# Fitting a minibinder to a hemin transporter ATPase

The surface we are looking at is part loop and part helix. A loop offers methionine and phenylalanine side chains, and around it lie leucine, alanine, a glutamate and some arginines. It belongs to our target, the ATPase component of an ABC-type hemin transport system from Tistrella.

Here is the target: MLSLTRVTCRRGGRTLVDEADLDIQPGRLVAILGCNGAGKSTLLGLATGAIRPDGGRVALDGVSLERIPAGKLALRRAVMGQADMLGFAFTAAEVVALGRAPFRGIATPDEDAVAIRQAMADTGIGPLADRIVTRLSGGERRRVQLARTLAQAAGCRAEPGTRALLLDEPNAALDIARQRDLARVMRQAADGGLAVAAVLHDPDLAAAVADEVVLMRAGRILDRGAPARVLTAAALDAVYDVTAHVVLDGTTGRPRIGFSWL

And here is our 80-residue starting binder: MKKLKIIITEEELIKASEFFDLEELGLEFKILSEEKNEYVADFTPEEHKDIKKKMLEALEEAGKKGDLNAAMEAPSFLKL

Predicted structure:
């Protein structure tokens, strides 16, 4: 599993994340929620190893990330960042294939081909394979980036252990149908055994897909656990400063969440 | 023949240079505006095809080293 123990991150005299504890287990989906500036992307950056903690530690299967070479870490953890990284005229297929680069000389060509094909199928970008990514819509480019990330997260037979999929606002610039498609992809990844963490903006989406939600405010984790326990009207009002309405689905027991906009 | 252009800031040029040898990629940036700290590289469609191939190879090498995400951020401001 991927674990964060009392992790702290400071920049410019400000504490961006303060003594956070989080476990991301194989087969589980963790949704990280909170307002902008709450520390969500910083927490995810600590979990990926892109940000070095000033206190505490991050470990993958009990081994501190500081002791894992970047090339070895890339075999077991894939990251989809917030930025649009598809600014050059590559085809969608070429971008997805970059997800297999860490496995060059380790995975077989057949393993690479299977991982690429499955990632493109799961994200629905097969018809876009030959399209130049700079000519795609923002939502289509996000799906290409997700496919690349999934191709990496597929791993290889030679490298057993936890495989983590870490997603920073993967639903940005997506319409409702594409957000539903994303939700299904994330759930399938977790159900397939990946350790999944995603920074999400929409608590209703998080409630539908997550095994565990994390509520962040001002660099701290205020609460974490099952969506039905954590996502209460009071908790959401405290975090988002907007009146929330929470109803439990009678069949699933999962919360459905709306906000008063007027 | 129609030329393609990339315009970037000095800050973006420095960041891209941390991950790529821009000359080896075939990207030669010249000052466009000192007031705006902007640089430009011009190239033909044929040069663009070669730059793309070299960029993809550089990204694959970065991926083998575990640097893929950081390296892919550099190209995001090298728009065409």
């Amino acid at each position: 599993m991927l674990s964060l123990t009392r992790v702290t991150c400071r920049r410019g005299g400000r504490t961006l994340v303060d003594e956070a504890d989080l476990d991301i287990q194989p087969g589980r989906l963790v949704a990280i929620l909170g307002c902008n500036g709450a520390g969500k992307s910083t927490l995810l950056g600590l979990a990926t190893g892109a940000i070095r903690p000033d206190g505490g530690r991050v470990a993958l299967d009990g081994v501190s990330l500081e002791r894992i070479p970047a090339g070895k870490l890339a075999l077991r953890r894939a990251v989809m960042g917030q930025a649009d990284m598809l600014g050059f005229a590559f085809t969608a297929a070429e971008v997805v294939a970059l997800g297999r680069a860490p496995f060059r000389g380790i995975a077989t060509p057949d393993e690479d081909a299977v991982a690429i094909r499955q990632a493109m199928a799961d994200t629905g970008i097969g018809p876009l394979a030959d399209r130049i990514v700079t000519r795609l819509s923002g939502g289509e480019r996000r799906r290409v980036q997700l496919a690349r990330t999934l191709a990496q997260a597929a791993g290889c037979r030679a490298e057993p252990g936890t495989r983590a999929l870490l997603l920073d606002e993967p639903n940005a610039a997506l319409d409702i149908a594409r957000q539903r498609d994303l939700a299904r992809v994330m759930r399938q990844a977790a159900d397939g055994g990946l350790a999944v963490a995603a920074v999400l903006h929409d608590p209703d989406l998080a409630a539908a897909v997550a095994d565990e939600v994390v509520l962040m405010r001002a660099g701290r984790i205020l609460d974490r656990g099952a969506p039905a326990r954590v996502l209460t009207a009071a908790a959401l009002d405290a975090v988002y400063d907007v009146t929330a309405h929470v109803v439990l689905d009678g069949t699933t027991g999962r919360p459905r969440i709306g906000f008063s906009w007027l | 023949m129609k030329k393609l252009k990339i315009i970037i800031t000095e800050e973006e040029l420095i960041k891209a240079s941390e991950f790529f040898d821009l000359e080896e990629l075939g990207l030669e940036f010249k000052i466009l505006s000192e007031e705006k700290n902007e640089y430009v590289a011009d190239f033909t469609p044929e040069e663009h095809k070669d730059i793309k191939k070299k960029m993809l190879e550089a990204l694959e090498e970065a991926g083998k080293k575990g640097d893929l995400n950081a390296a892919m951020e550099a190209p995001s401001f090298l728009k065409l």

Every structure and outcome we discuss is a computational prediction, and none comes from an assay.

The binder meets the target mainly through its second and third helices. Helix 2 lies along target F88, F90 and L98, while helix 3 reaches target M85 and R148. All mutations are in the binder, and we compare each mutant with the parent, meaning the best design so far.

## 1. Positions 48 and 60

With H to F at position 48 and E to N at position 60, we would expect tighter binding than the parent's. Both sit in helix 2. The new phenylalanine rests against target F88, as the histidine did. The asparagine gives up a salt bridge to target R104 but lies against that arginine and target A101, while binder E57 and E61 take over the charge pairing. We cannot divide the credit, and both mutations go into the new parent.

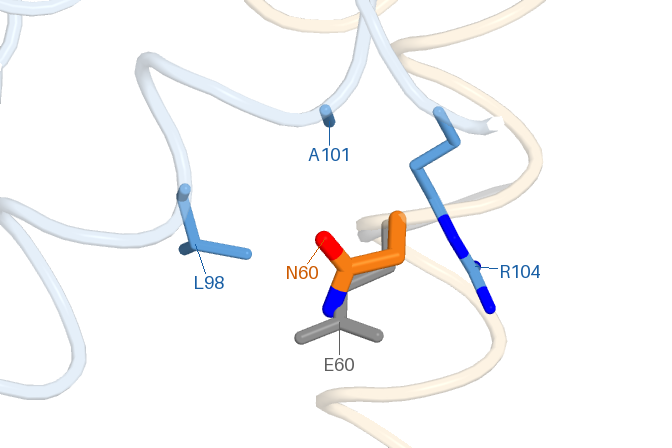
E to N at position 60, with the old side chain gray, the new one orange, and target L98, A101 and R104 blue. These views use one predicted model apiece and draw its polar contacts as dashes; the text counts only contacts that most of the models share.

## 2. Position 56

Carrying L to Y at position 56, the binder is predicted to attach about as firmly as before. This helix 2 tyrosine keeps the leucine's contacts with target F90, E94 and L98 and adds a hydrogen bond to the E94 backbone. That bond brings no evident benefit, so the parent stays.

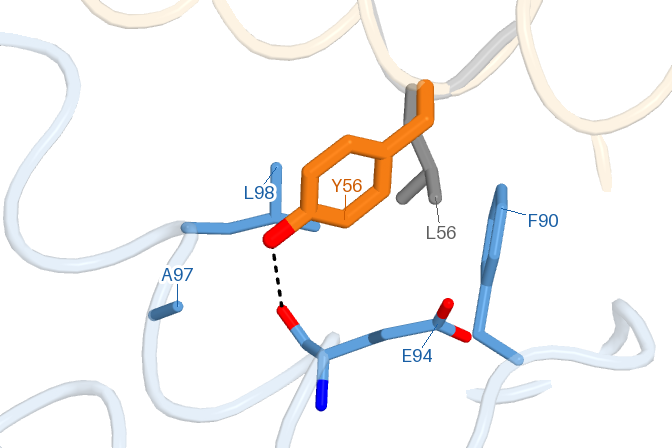
L to Y at position 56, beside target F90, E94, A97 and L98.

## 3. Positions 64 and 66

K to L at position 64 with G to M at position 66 appears, by calculation, to compromise binding severely. In the parent, K64 on helix 2 leans on target R104, and G66, in the following loop, grazes target A70, G71 and A74. The mutant cannot be placed reliably on the target. Perhaps the loop needs glycine's small size or flexibility, but this pair cannot establish that.

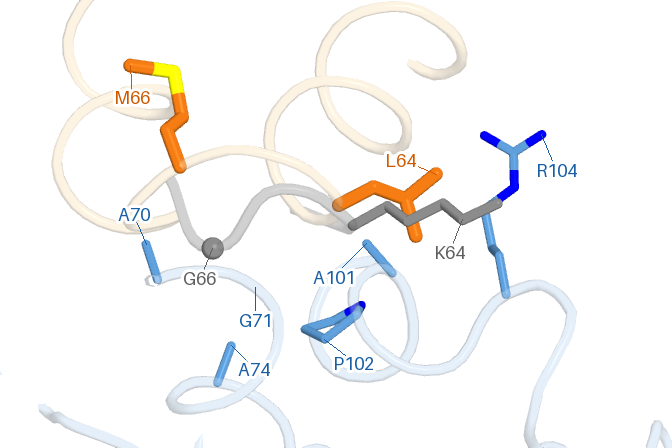
K to L at position 64 and G to M at position 66, with target residues including A70, G71, A74 and R104.

## 4. Position 56

In the modelled complex, the mutant with L to R at position 56 binds less favorably than the parent. Arginine keeps contact with target F90 and forms a salt bridge with target E94, but it leaves target L98, as does binder L68. A new backbone hydrogen bond between binder P75 and target F88 does not compensate. Since leucine and tyrosine both reach L98, that nonpolar contact probably matters more than the charge pair.

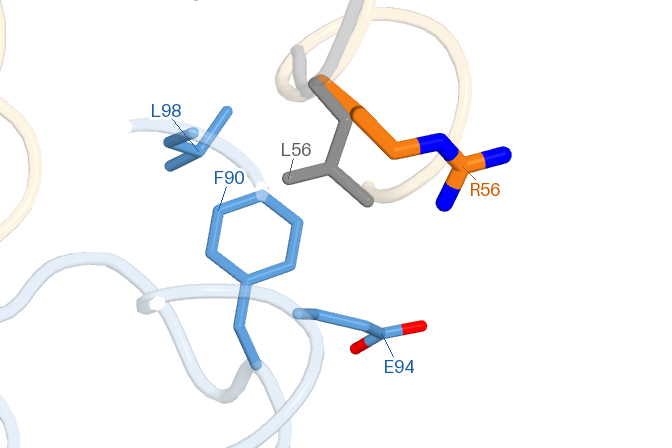
L to R at position 56, near target F90, E94 and L98.

## 5. Position 60

After N to M at position 60, predicted binding is on par with the parent's. Methionine retains the contacts with target A101 and R104 and extends to target L98, while binder E73 settles against target M85. The contacts do not tell us why this extra coverage earns nothing. Asparagine stays.

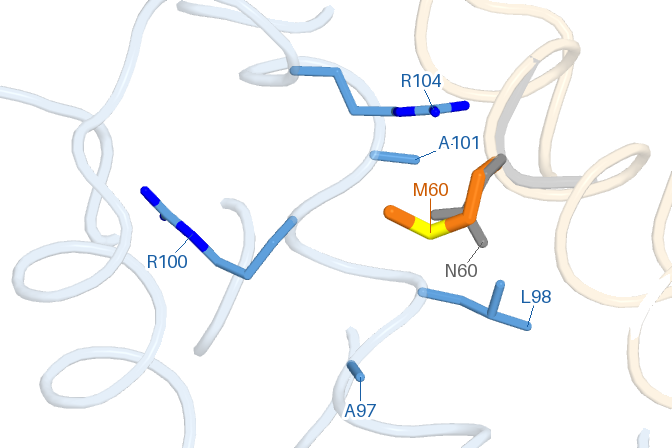
N to M at position 60, with target A97, L98, R100, A101 and R104.

## 6. Position 6

The change is I to W at position 6, and the computed hold on the target is neither tighter nor looser. Here in the binder's first strand, isoleucine has no lasting contact with the target. Tryptophan is large enough to reach target F88, but binder M72 loses touch with target M85. The gain and loss may cancel.

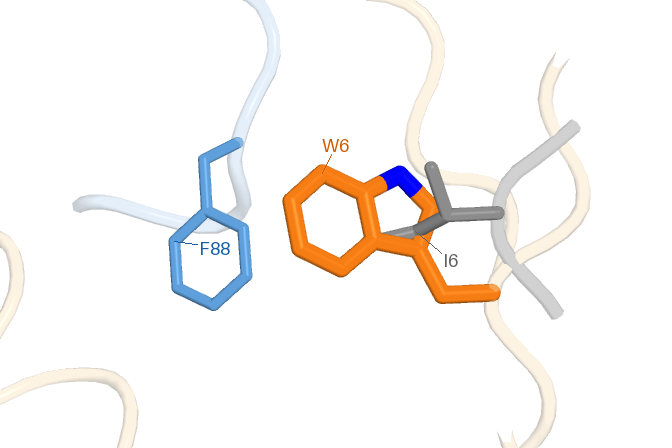
I to W at position 6, shown with target F88.

## 7. Positions 52 and 68

Given K to E at position 52 and L to Y at position 68, we would expect far weaker binding. In the parent, K52 on helix 2 lies across target F88 and F90 and pairs with target E94, while L68 on helix 3 meets target L98. The mutant yields no trustworthy arrangement. Glutamate may repel E94, and tyrosine may fit poorly beside L98, but we cannot separate the two.

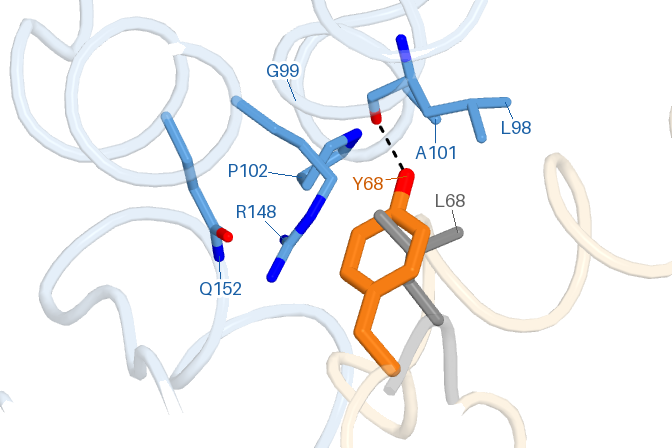
L to Y at position 68, among target residues including L98, R148 and Q152.

## 8. Positions 64 and 73

Carrying K to L at position 64 and E to R at position 73, the binder is predicted to attach with much the same firmness. The leucine only skims target R104, where lysine made fuller contact, along with target G71, A101 and P102. Position 73, on helix 3, just brushes target M85 either way. The parent stays. Leucine at 64 is tolerated here, which points to the glycine replacement as the likelier trouble in mutant 3.

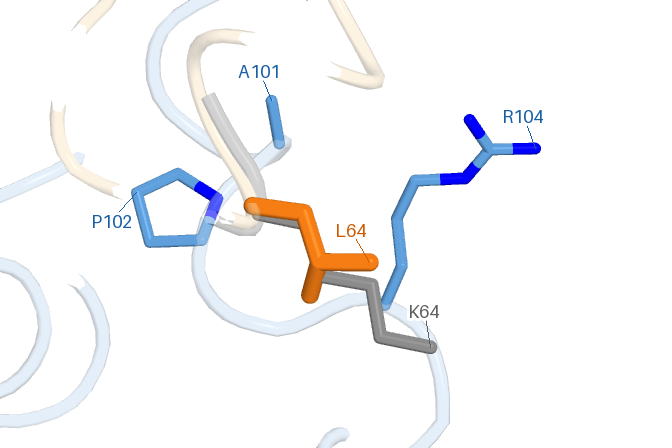
K to L at position 64, near target A101, P102 and R104.

## 9. Positions 63 and 65

G to F at position 63 with K to Q at position 65 appears to compromise binding in the calculations. Both lie near the end of helix 2. Where glycine hardly meets target A101 and P102, phenylalanine reaches target M85, L98 and R148. But position 65 loses its backbone hydrogen bond to target G71, binder E61 loses its salt bridge, and binder L68 leaves target L98. The ring may be displacing its neighbors, though either mutation could be responsible.

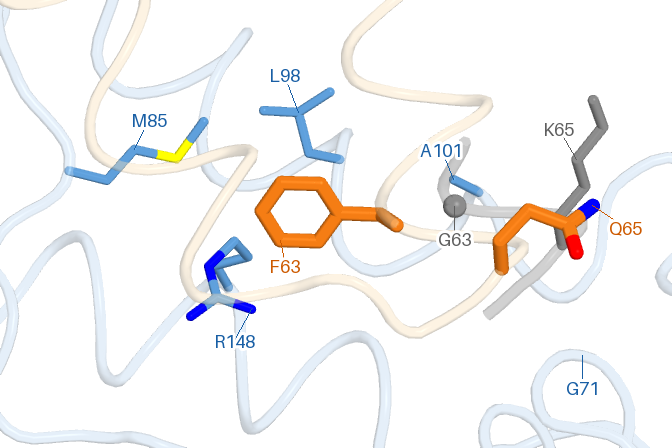
G to F at position 63 and K to Q at position 65, with target G71, M85, L98, A101 and R148.

## 10. Position 75

In the modelled complex, the mutant with P to A at position 75 binds more favorably, and it becomes the parent. Proline sits against target F88, whereas alanine scarcely reaches it, so the contacts do not explain the gain. The position is within helix 3, and alanine restores a backbone NH that proline lacks, which may make for a better helix.

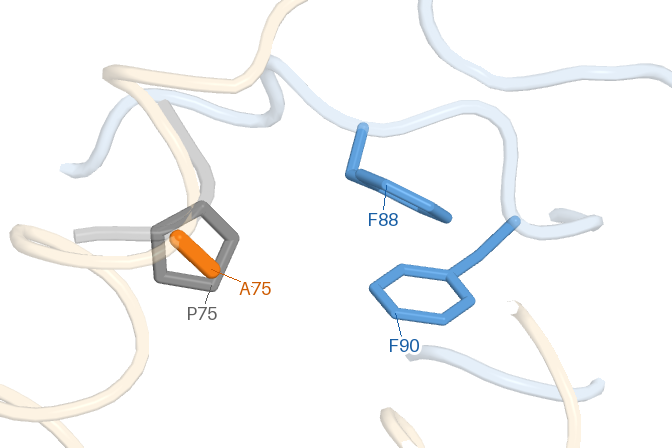
P to A at position 75, beside target F88 and F90.

## 11. Position 68

After L to K at position 68, predicted binding is far worse than the parent's. Leucine makes a nonpolar contact with target L98, and with lysine we have no dependable picture of the complex. A plausible reading is that a positive charge is costly against that leucine, especially with target R148 nearby.

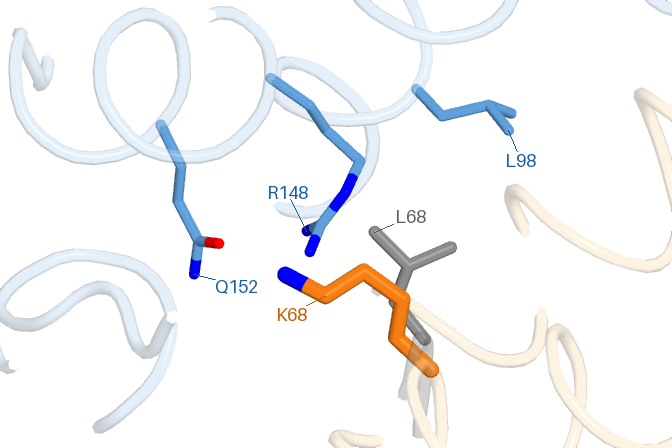
L to K at position 68, with target L98, R148 and Q152.

## 12. Position 65

The change is K to Y at position 65, and the computed hold is looser. The hydrogen bond to target G71 survives, as it joins backbone to backbone, and binder L68 even gains contact with target R148. These contacts leave the loss unexplained. Lysine stays.

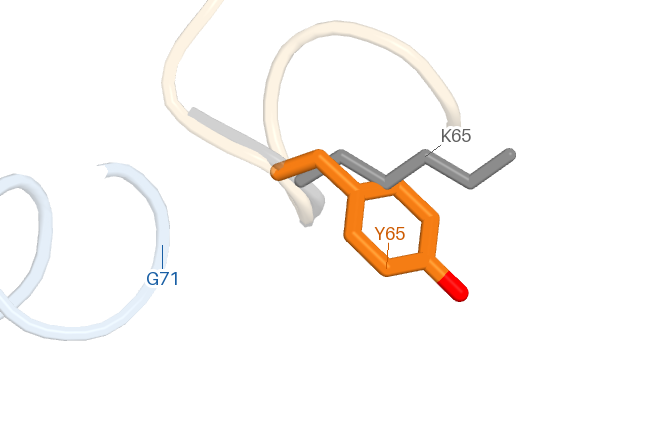
K to Y at position 65, next to target G71.

## 13. Position 60

With N to W at position 60, we would expect binding about as tight as the parent's. Tryptophan spreads beyond target A101 and R104 onto A97, L98 and R100. Binder K52 and N69 gain hydrogen bonds to the target backbone, while binder L78 leaves target F88. As with methionine, covering more surface from here brings no clear advantage, and the parent stands.

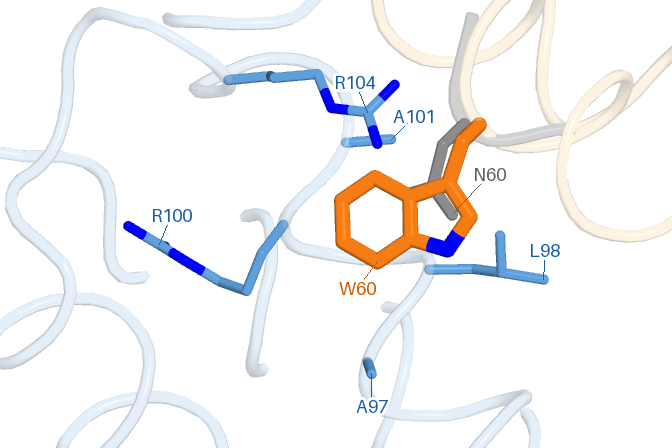
N to W at position 60, alongside target A97, L98, R100, A101 and R104.

## 14. Positions 61 and 68

Carrying E to H at position 61 and L to F at position 68, the binder is predicted to attach about equally firmly. The histidine, on helix 2, gives up the salt bridge to target R104. Phenylalanine keeps target L98 and adds target R148, and among other shifts, binder M72 trades R148 for target F90. Position 68 seems to accept another nonpolar side chain, although opposing effects could be hidden here. Neither mutation is kept.

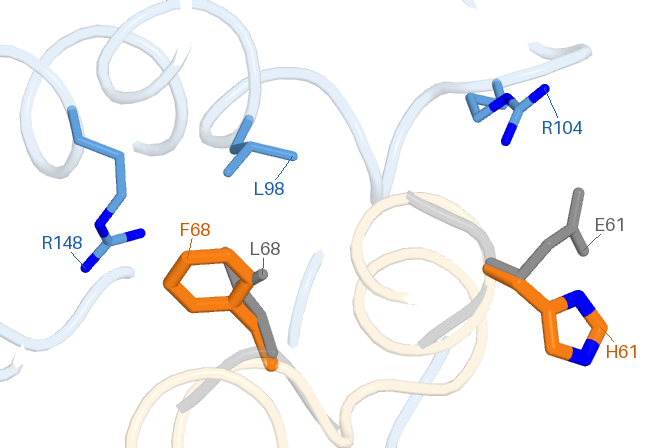
L to F at position 68 and E to H at position 61, with target L98, R104 and R148.

## 15. Position 48

F to S at position 48 appears to boost computed binding, giving us a new parent. Serine loses the phenylalanine's contact with target F88 and makes no steady one of its own, and binder L78 also leaves F88. Elsewhere, binder K52 settles against target E94, binder N69 hydrogen-bonds to the backbone of target V79, and the backbone of binder L80 bonds to target T134. Removing a bulky ring may let the rest of the interface seat better.

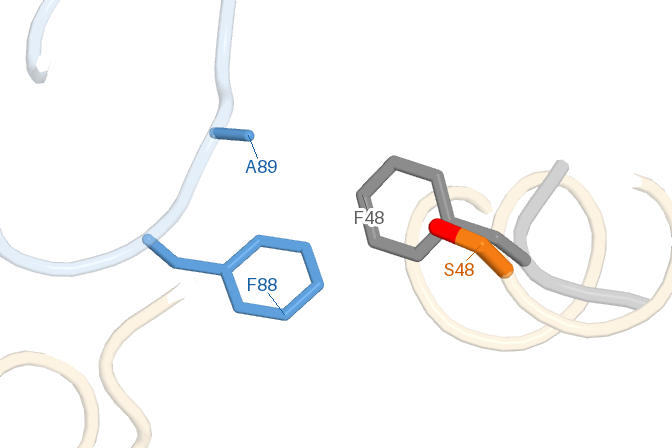
F to S at position 48, near target F88 and A89.

## 16. Positions 60 and 68

In the modelled complex, the mutant with N to D at position 60 and L to Q at position 68 binds far less favorably. Aspartate adds a salt bridge to target R104. Glutamine still touches target L98 and hydrogen-bonds to its backbone and to target R148. Yet binder K52, N69 and M72 lose close contact with target E94, M85 and L98, respectively. The new bonds may not repay the cost of stripping water from polar groups, though we cannot blame either mutation alone.

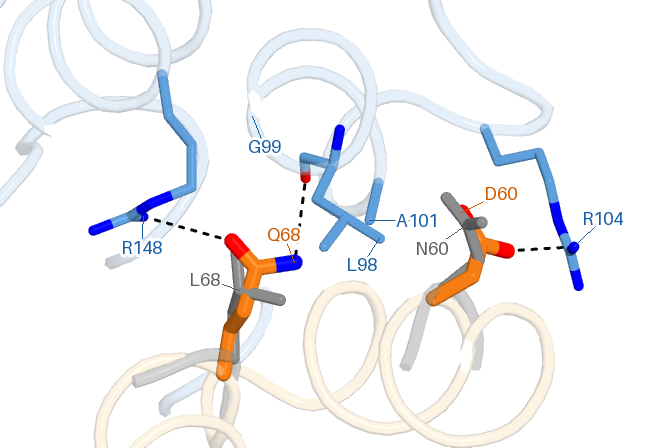
L to Q at position 68 and N to D at position 60, with target L98, G99, A101, R104 and R148.

## What this target asks of a binder

Our best design is mutant 15, predicted to bind far better than the start. Its net changes are H to S at position 48, E to N at position 60 and P to A at position 75.

Here is its sequence: MKKLKIIITEEELIKASEFFDLEELGLEFKILSEEKNEYVADFTPEESKDIKKKMLEALNEAGKKGDLNAAMEAASFLKL

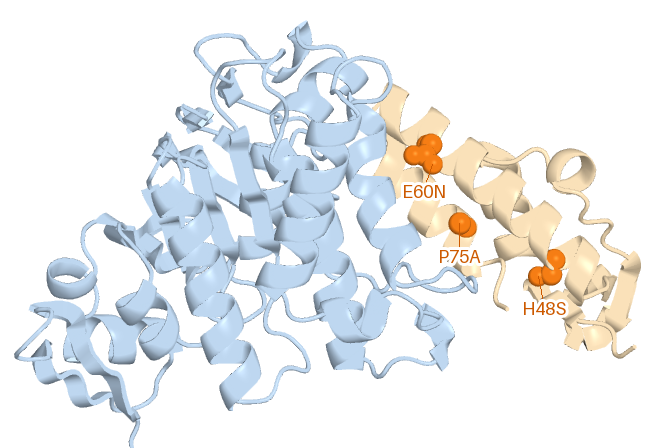
The final complex, with the target pale blue, the binder pale orange, and side chains that differ from the start as orange spheres.

The predictions favor a nonpolar center. Binder I51, M55, L56 and L59 cover the patch formed by target F88, F90 and L98, while binder L68, M72 and S76 continue across target L98 and M85. Position 56 takes leucine or tyrosine, and position 68 takes leucine or, apparently, phenylalanine.

Around that center, the best design pairs binder K52 with target E94, and binder E57 and E61 with target R104, though E61 seems replaceable. Binder K65, N69 and L80 supply hydrogen bonds. The predictions also favor small side chains near target F88, serine at 48 and alanine at 75, while asparagine, methionine and tryptophan serve about equally at 60.

They disfavor positive charge at binder positions 56 and 68, and tyrosine at 65. With less certainty, because the mutations come in pairs, they warn against reversing the charge at 52, putting polar groups at 68, and adding bulk at glycines 63 and 66. On this surface, an added contact need not improve predicted binding, so we should always ask what the rest of the interface gives up for it.